Designing a minibinder for a TIGR03667 family PPOX class F420-dependent oxidoreductase from Chloroflexota

Target sequence: MIDFTSKFGRVVKGHLGNQYVIWLTTVDSNLTPQPRPVWFVWQDDTFLIFSKPKAHKVSHITKNPKVALHFNTDDTGDQHVIVFTGEAAIEPDSPPAHQVHAYFEKYKEGIADLGMTPEEFSRDFSTAIKIKPAEVRGWE

Starting binder sequence: SRLRTYRLRADLEDADGASSTVVFEVETADPDLAGREAPVSPAPIPPPDADILADRGTARFSDDGRRATVTTPAHSFEVDDENLTAPGILID

None of these binders has been made or tested, and every structure and binding effect described is a computed prediction.

1. How does the binder substitution set Arg7→Lys/Ser19→Thr/Thr85→Arg/Ala86→Arg compare with the starting design? It scores about the same, so the start is kept. All four positions lie on strands. Lys7 only brushes target Asp113, where arginine made a salt bridge, and Arg85 has no steady contact. In exchange, Thr19 gains a backbone hydrogen bond with target Lys54, and Arg86 packs on target Gly115. Gains and losses may cancel.

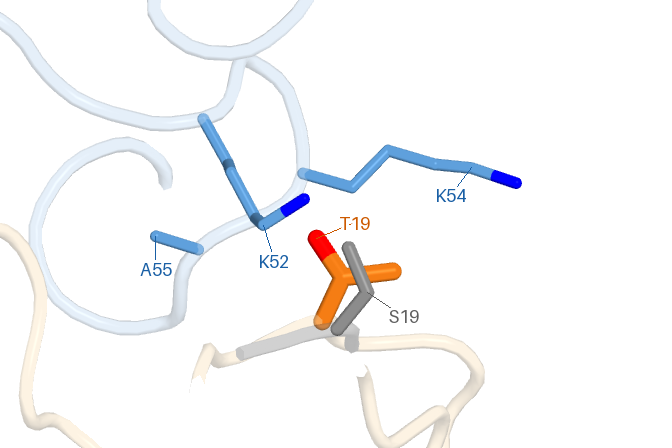
Ser19→Thr near target Lys52, Lys54 and Ala55, with the old side chain in gray, the new one in orange and target residues in blue. Each close-up shows one of several predicted models, with close polar atoms joined by dashes; the text follows the consensus of the predictions, so the two can differ.

2. What does Asp16→Ala/Ala86→Leu do to the binder? The predicted effect is neutral, and neither substitution is retained. Loop residue Asp16 only grazes target His56, so alanine gives up little. On its strand, Leu86 finds no more lasting contact than alanine did, and a larger hydrophobic group presumably gains nothing without a surface to cover.

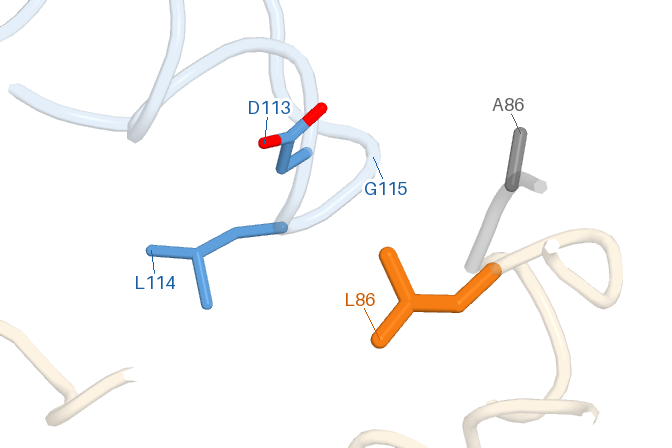
Ala86→Leu near target Asp113, Leu114 and Gly115, with the old binder overlaid on the new pose.

3. How does the binder fare with Asp14→Asn/Asp49→Ser/Asp51→Asn/Glu82→Ser? The mutant scores far below the start and cannot be placed reliably on the target. In the starting design, strand residue Asp14 hydrogen-bonds to target His56, loop residue Asp49 bonds to the backbone of target Lys52, and neighboring Asp51 forms a salt bridge with target Lys57. Glu82 hardly reaches the target. Removing so much negative charge opposite a lysine-rich patch is a plausible cause, though no single substitution is isolated.

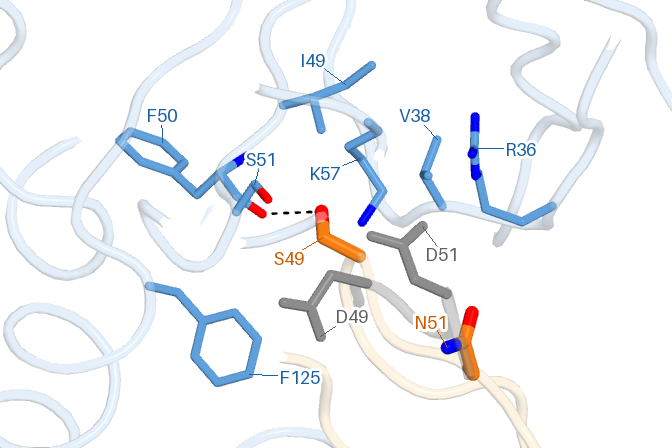
Asp49→Ser/Asp51→Asn with nearby target residues including Arg36, Ser51, Lys57 and Phe125.

4. What follows from Arg9→Met/Ser19→Trp/Thr21→Ile/Pro46→Tyr in the binder? The calculation strongly disfavors it and yields no dependable complex. Methionine cannot reproduce the hydrogen bond from the side chain of strand residue Arg9 to the backbone of target Leu114. Ser19 and Thr21, on the next strand, lie lightly against target Lys52, where bulkier groups might not fit. Loop residue Pro46 had rested on target Pro37. The loss cannot be assigned to any one of the four.

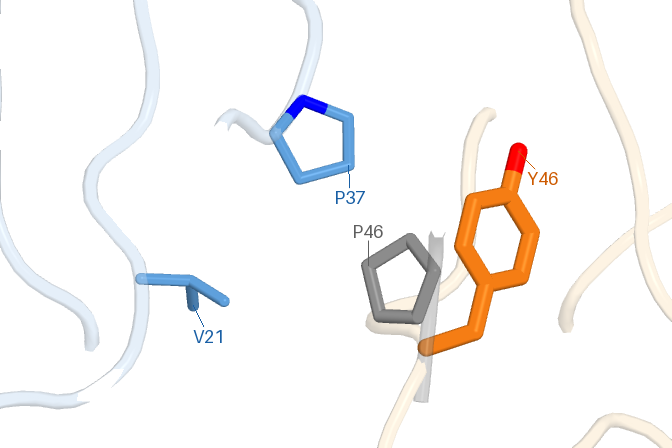
Pro46→Tyr beside target Val21 and Pro37.

5. Where does the binder mutant Arg7→Gln/Arg9→Glu/Ala18→Leu/Ser19→Thr land? It scores far below the start, with no trustworthy binding mode. The first strand loses the charge that paired with target Asp113, and Glu9 puts an acid where arginine donated a hydrogen bond to the target backbone. Leu18 also adds bulk where alanine sat against target His56. Thr19 was tolerated in mutant 1, so the other substitutions are likelier causes.

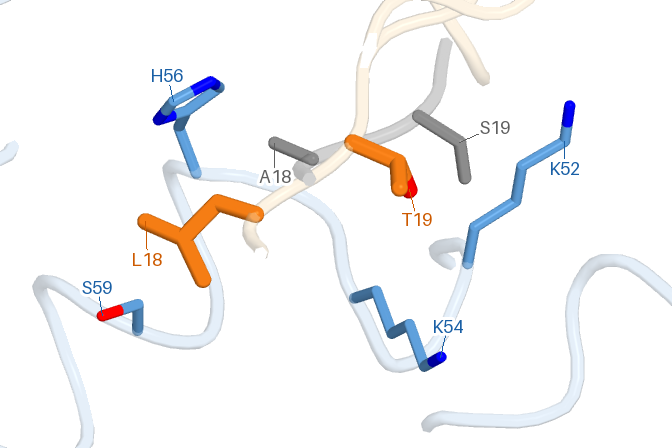
Ala18→Leu/Ser19→Thr near target Lys52, Lys54, His56 and Ser59.

6. What is the effect of Pro46→Tyr/Val79→Ala, both in binder loops? The predicted effect is large and positive, and this mutant becomes the best design so far. Tyr46 keeps proline's packing on target Pro37 and its backbone hydrogen bond to target Trp39. Its ring also reaches target Tyr20 and Val21, and it hydrogen-bonds to target Asn72. Nearby, binder Pro47 and Ala50 gain backbone bonds to target Trp39 and Arg36, respectively.

Position 79 has no steady contact before or after, so tyrosine, a broad ring with a polar tip, is the probable source of the gain. If so, its companions in mutant 4 masked the benefit.

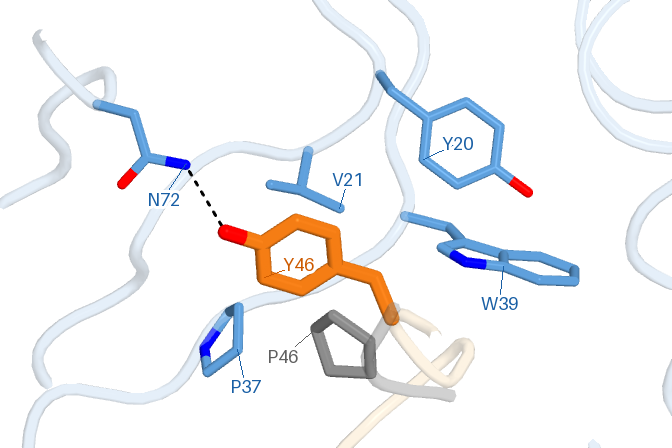
Pro46→Tyr among target Tyr20, Val21, Pro37, Trp39 and Asn72.

7. With those two substitutions carried forward, what does Glu25→Leu/Ile45→Val add to the binder? It scores level with the best design so far and is set aside. Neither strand position 25 nor loop position 45 now holds a steady contact, with the old side chain or the new. Binder Arg7 gains a hydrogen bond to the backbone of target Asp113, without a discernible benefit.

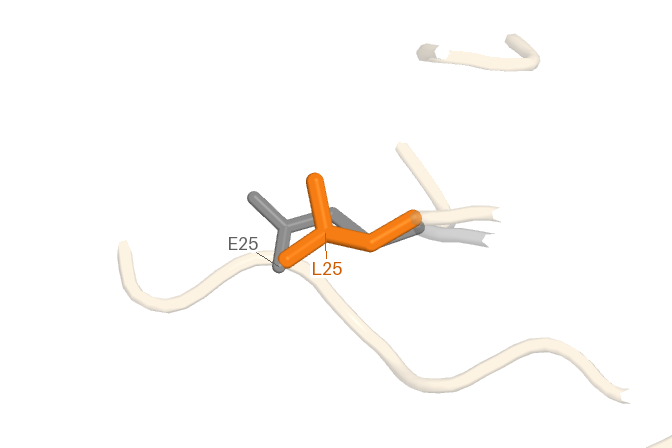
Glu25→Leu, with no target residue close enough to be drawn.

8. How does the calculation treat the binder substitutions Glu25→Leu/Asp32→Ser/Pro39→Val/Leu53→Val? It favors them, and all four enter the best design so far. Strand positions 25 and 39 and loop position 32 make no steady contact, and shortening loop residue Leu53 removes its packing on target Arg36. Elsewhere, binder Arg7 gains a salt bridge and a hydrogen bond with target Asp113, and binder Ser19 pairs its backbone with target Lys54. Binder Arg9 and Asp49 lose some contacts. The substituted residues' own contacts do not explain the gain, which may be indirect.

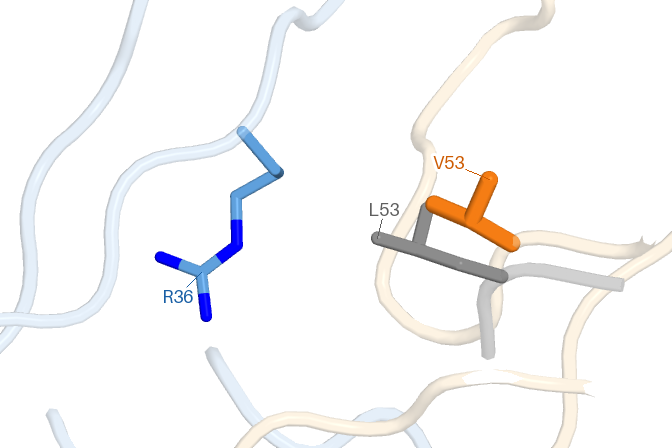
Leu53→Val beside target Arg36.

9. What happens when this binder receives Asp14→Glu/Val23→Ala/Pro47→Glu/Phe77→Ile? It scores far below the best design so far. Glu14 still bonds to target His56, and loop residue Ile77 still meets target Gln34. On the second strand, however, Ala23 falls short of target Leu114, which valine touched. Glu47 loses proline's backbone bond to target Trp39, and binder Tyr46 loses its own bond there, along with its packing on target Pro37. Replacing a rigid proline may unsettle this loop.

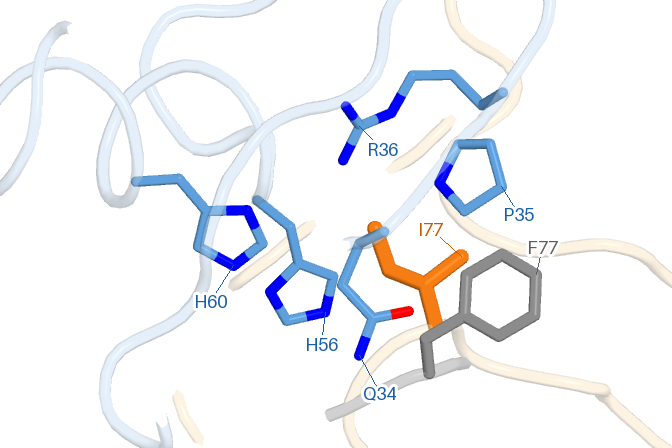
Phe77→Ile near target Gln34, Pro35, Arg36, His56 and His60.

10. How does Gly17→Tyr/Pro47→Thr/Pro48→Ser/Ile91→Thr affect the binder? The predicted effect is strongly negative, and no reliable pose emerges. Loop residue Pro48 had nestled among target Trp39, Leu114, Phe121 and Phe125, while Ile91, near the chain's end, covered target Leu114 and Gly115. Small polar residues are probably poor partners for these nonpolar surfaces. Losing Pro47 may also loosen the loop, and Tyr17 adds a ring where glycine skimmed target Lys54.

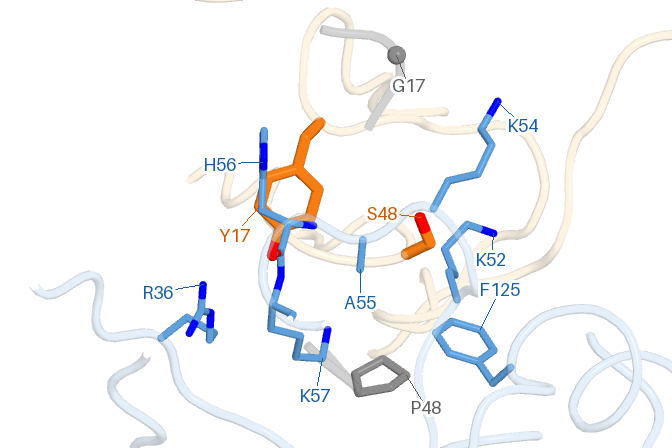
Pro48→Ser/Gly17→Tyr overlaid on the earlier pose, near target residues including Lys52, Lys54, His56 and Phe125.

11. What comes of Asp51→Tyr/Phe77→Leu in the binder's loops? The mutant scores below the best design so far. Asp51 forms salt bridges with target Arg36 and Lys57 and accepts hydrogen bonds from the backbone of target His56 and Lys57. Tyrosine retains only the packing on His56. Leu77, meanwhile, shifts from target Gln34 to Arg36. The site around position 51 seems to need a compact carboxylate, though the second substitution may contribute.

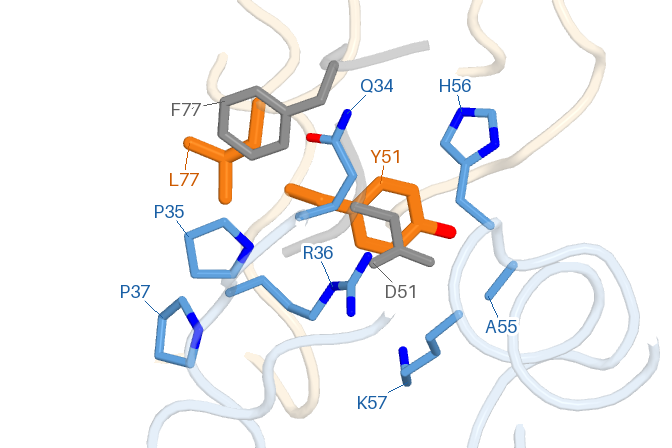
Asp51→Tyr/Phe77→Leu near target residues including Gln34, Arg36, His56 and Lys57.

12. What is predicted for the binder mutant Asp14→Leu/Tyr46→Ala/Pro48→Ala/Ala50→Gly? It is heavily disfavored. Leu14 cannot make aspartate's hydrogen bond to target His56. In the loop, Ala46 still touches target Tyr20 but loses target Val21, Pro37 and Asn72. Ala48 stays against the target's aromatic rings, yet gives up target Leu114 and the backbone bond with Trp39, and Gly50 only brushes target Pro37. The trimmed loop probably fills this surface too sparsely.

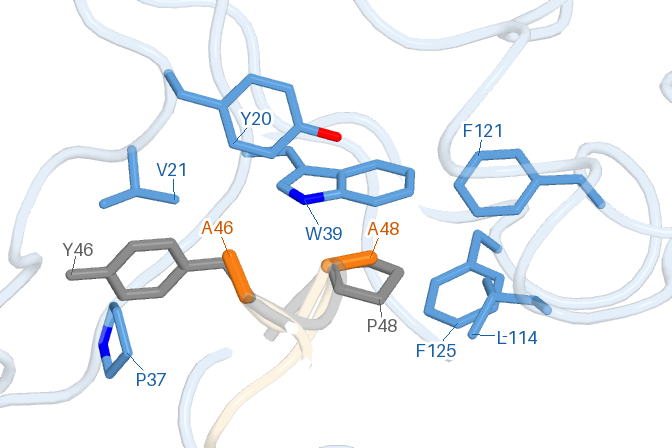
Pro48→Ala/Tyr46→Ala among target Tyr20, Val21, Pro37, Trp39, Leu114, Phe121 and Phe125.

13. How does the binder respond to Asp11→Ser/Ile91→Gln? It scores far below the best design so far, and its position on the target becomes uncertain. Strand residue Asp11 had paired with target Lys52, despite lying near the like charge of target Asp124. Serine removes that repulsion but also the salt bridge. Gln91 brings a polar amide to the spot where isoleucine covered target Leu114. Either loss could matter.

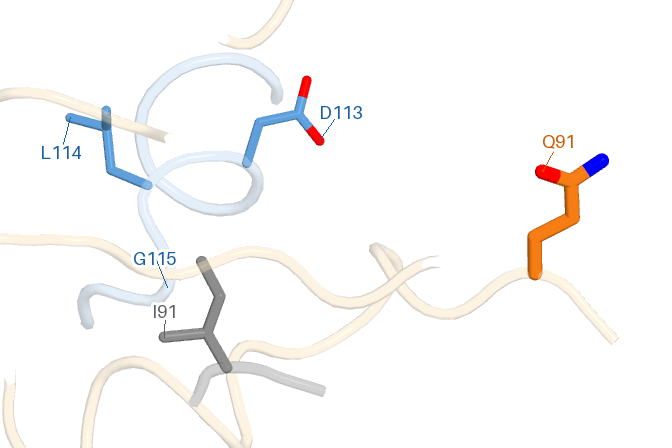
Ile91→Gln overlaid on the earlier pose, near target Asp113, Leu114 and Gly115.

14. What does the pair Arg9→Lys/Ile91→Leu do in the binder? Its predicted effect is negative. Arg9 hydrogen-bonds to the backbone of target Leu114 and Gly115 and packs on Met116, whereas lysine keeps only the bond to Leu114. Leu91 touches target Leu114 but no longer Gly115, and binder Arg7 loses its salt bridge. This target loop appears sensitive to shape as well as charge, perhaps because arginine's broad guanidinium group can span neighboring carbonyls.

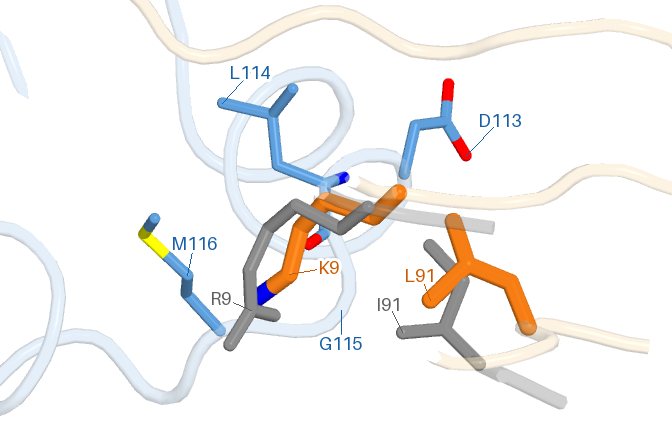
Arg9→Lys/Ile91→Leu against target Asp113, Leu114, Gly115 and Met116.

15. How is the binder mutant Arg9→Trp/Asp51→Tyr judged? The calculation disfavors it strongly and finds no convincing complex. Aromatic rings replace both the arginine that grips the backbone of target Leu114 and Gly115 and the aspartate that pairs with target Arg36 and Lys57. Mutant 11 also carried Tyr51 and suffered less, which suggests that Trp9 adds harm of its own.

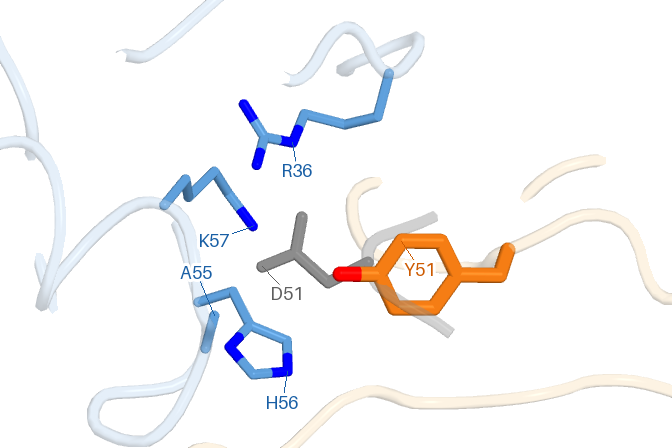
Asp51→Tyr overlaid on the earlier pose, near target Arg36, Ala55, His56 and Lys57.

16. What results from Asp11→Lys/Tyr46→Val in the binder? The predicted effect is large and negative. Lys11 turns a salt bridge with target Lys52 into a meeting of like charges, and binder Glu13 loses its bridge to target Lys54. Val46 still packs on target Val21 and Pro37 but misses Tyr20 and has no hydroxyl for Asn72. Both substitutions plausibly cost something.

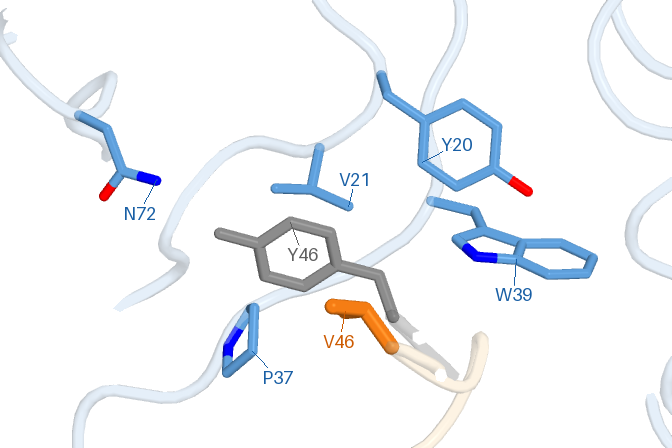
Tyr46→Val among target Tyr20, Val21, Pro37, Trp39 and Asn72.

17. Where does the binder stand with Ser19→Thr/Tyr46→Pro/Ser62→Thr/Ile91→Leu? It scores far below the best design so far. Back as proline, position 46 packs only on target Pro37, and binder Pro47 and Pro48 lose their backbone bonds to target Trp39. Thr19 lacks the bond to target Lys54 that it made in mutant 1, so that bond seems to depend on context. Leu91 again misses target Gly115, and loop position 62 has no steady contact. The result fits a major role for Tyr46 without isolating it.

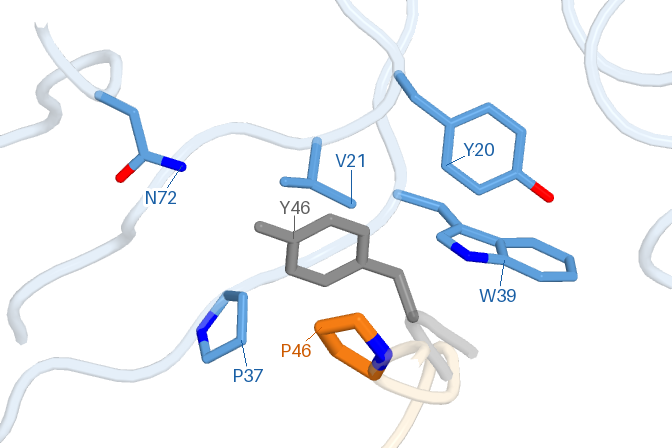
Tyr46→Pro among target Tyr20, Val21, Pro37, Trp39 and Asn72.

18. What does Glu13→Gln/Pro48→Glu/Asp49→Asn/Phe77→Tyr mean for the binder? It is disfavored by the calculation. Glu48 takes over the salt bridge to target Lys57 that Asn49 cannot make, and bonds to target Ser51 and Lys52, but abandons target Trp39, Leu114 and Phe121. Strand residue Gln13 loses the bridge to target Lys54, while Tyr77 adds a bond to the backbone of target Pro35. Binder Tyr46 also slips from target Tyr20 and Asn72. The new polar contacts apparently do not repay these losses.

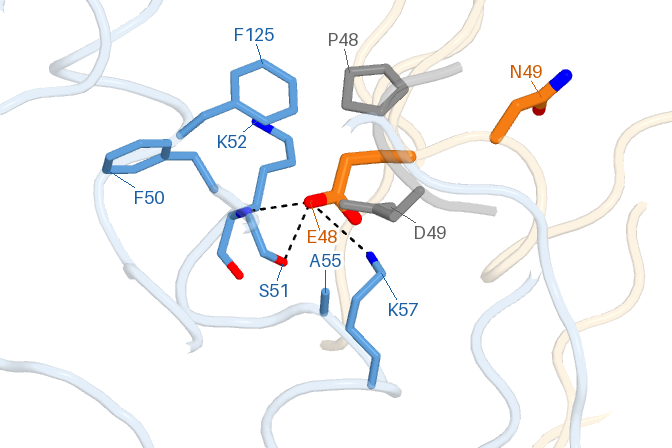
Pro48→Glu/Asp49→Asn near target Ser51, Lys52, Lys57 and Phe125, with the old binder overlaid on the new pose.

19. How does Phe77→Ile/Ile91→Met, in two binder loops, compare? It scores below the best design so far. Ile77 keeps the contact with target Gln34 and adds Arg36, while Met91 covers target Leu114 and Gly115 as isoleucine did, so local contacts offer no clear explanation. Farther off, binder Asp49 gains contacts, but binder Ser19 and Asp51 lose their backbone bonds to target Lys54 and Lys57, respectively, and binder Ala50 leaves target Pro37. A small shift in the pose may be responsible.

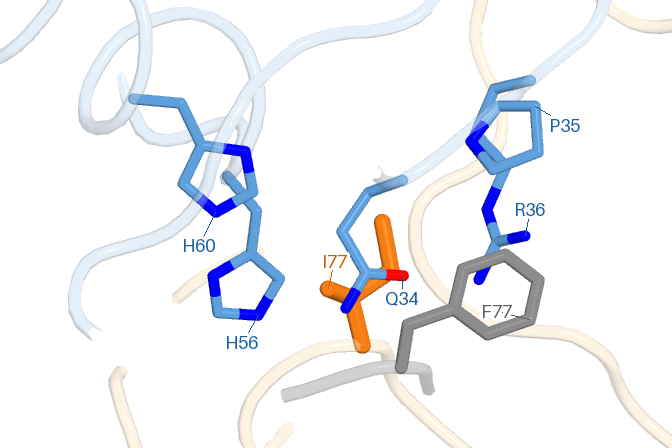
Phe77→Ile near target Gln34, Pro35, Arg36, His56 and His60.

The best design overall is mutant 8, which carries Glu25→Leu/Asp32→Ser/Pro39→Val/Pro46→Tyr/Leu53→Val/Val79→Ala. It scores far above the start, and its interface is predicted with confidence.

Final binder sequence: SRLRTYRLRADLEDADGASSTVVFLVETADPSLAGREAVVSPAPIYPPDADIVADRGTARFSDDGRRATVTTPAHSFEADDENLTAPGILID

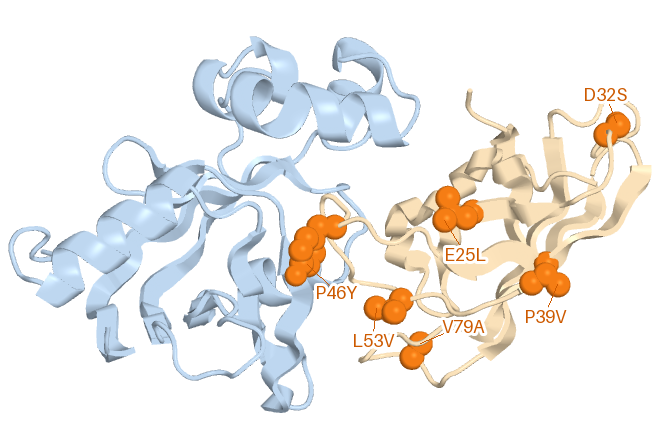
The whole final complex, with the target in pale blue, the binder in pale orange and side chains that differ from the start as orange spheres.

What the predictions favor against this target centers on the binder loop from 46 to 51. Position 46 does best as tyrosine, lying across target Tyr20, Val21 and Pro37 and bonding to Asn72. Prolines suit positions 47 and 48, with the latter set against target Trp39, Leu114, Phe121 and Phe125. Acidic binder residues match the target's basic patch: Asp51 with Arg36 and Lys57, Asp49 with Lys57, Asp11 with Lys52, and Glu13 with Lys54, while Asp14 bonds to His56. Along the target stretch from Asp113 to Met116, the calculation prefers binder Arg7 and Arg9 for polar contacts and Val23 and Ile91 for nonpolar packing.

The predictions argue against shrinking Tyr46, replacing the two prolines, neutralizing or reversing those acids, and exchanging Arg9 or Ile91 even for close relatives. Replacing Phe77 also brings no gain. Every substitution was tried alongside others, so these preferences are inferred from recurring outcomes and modelled contacts.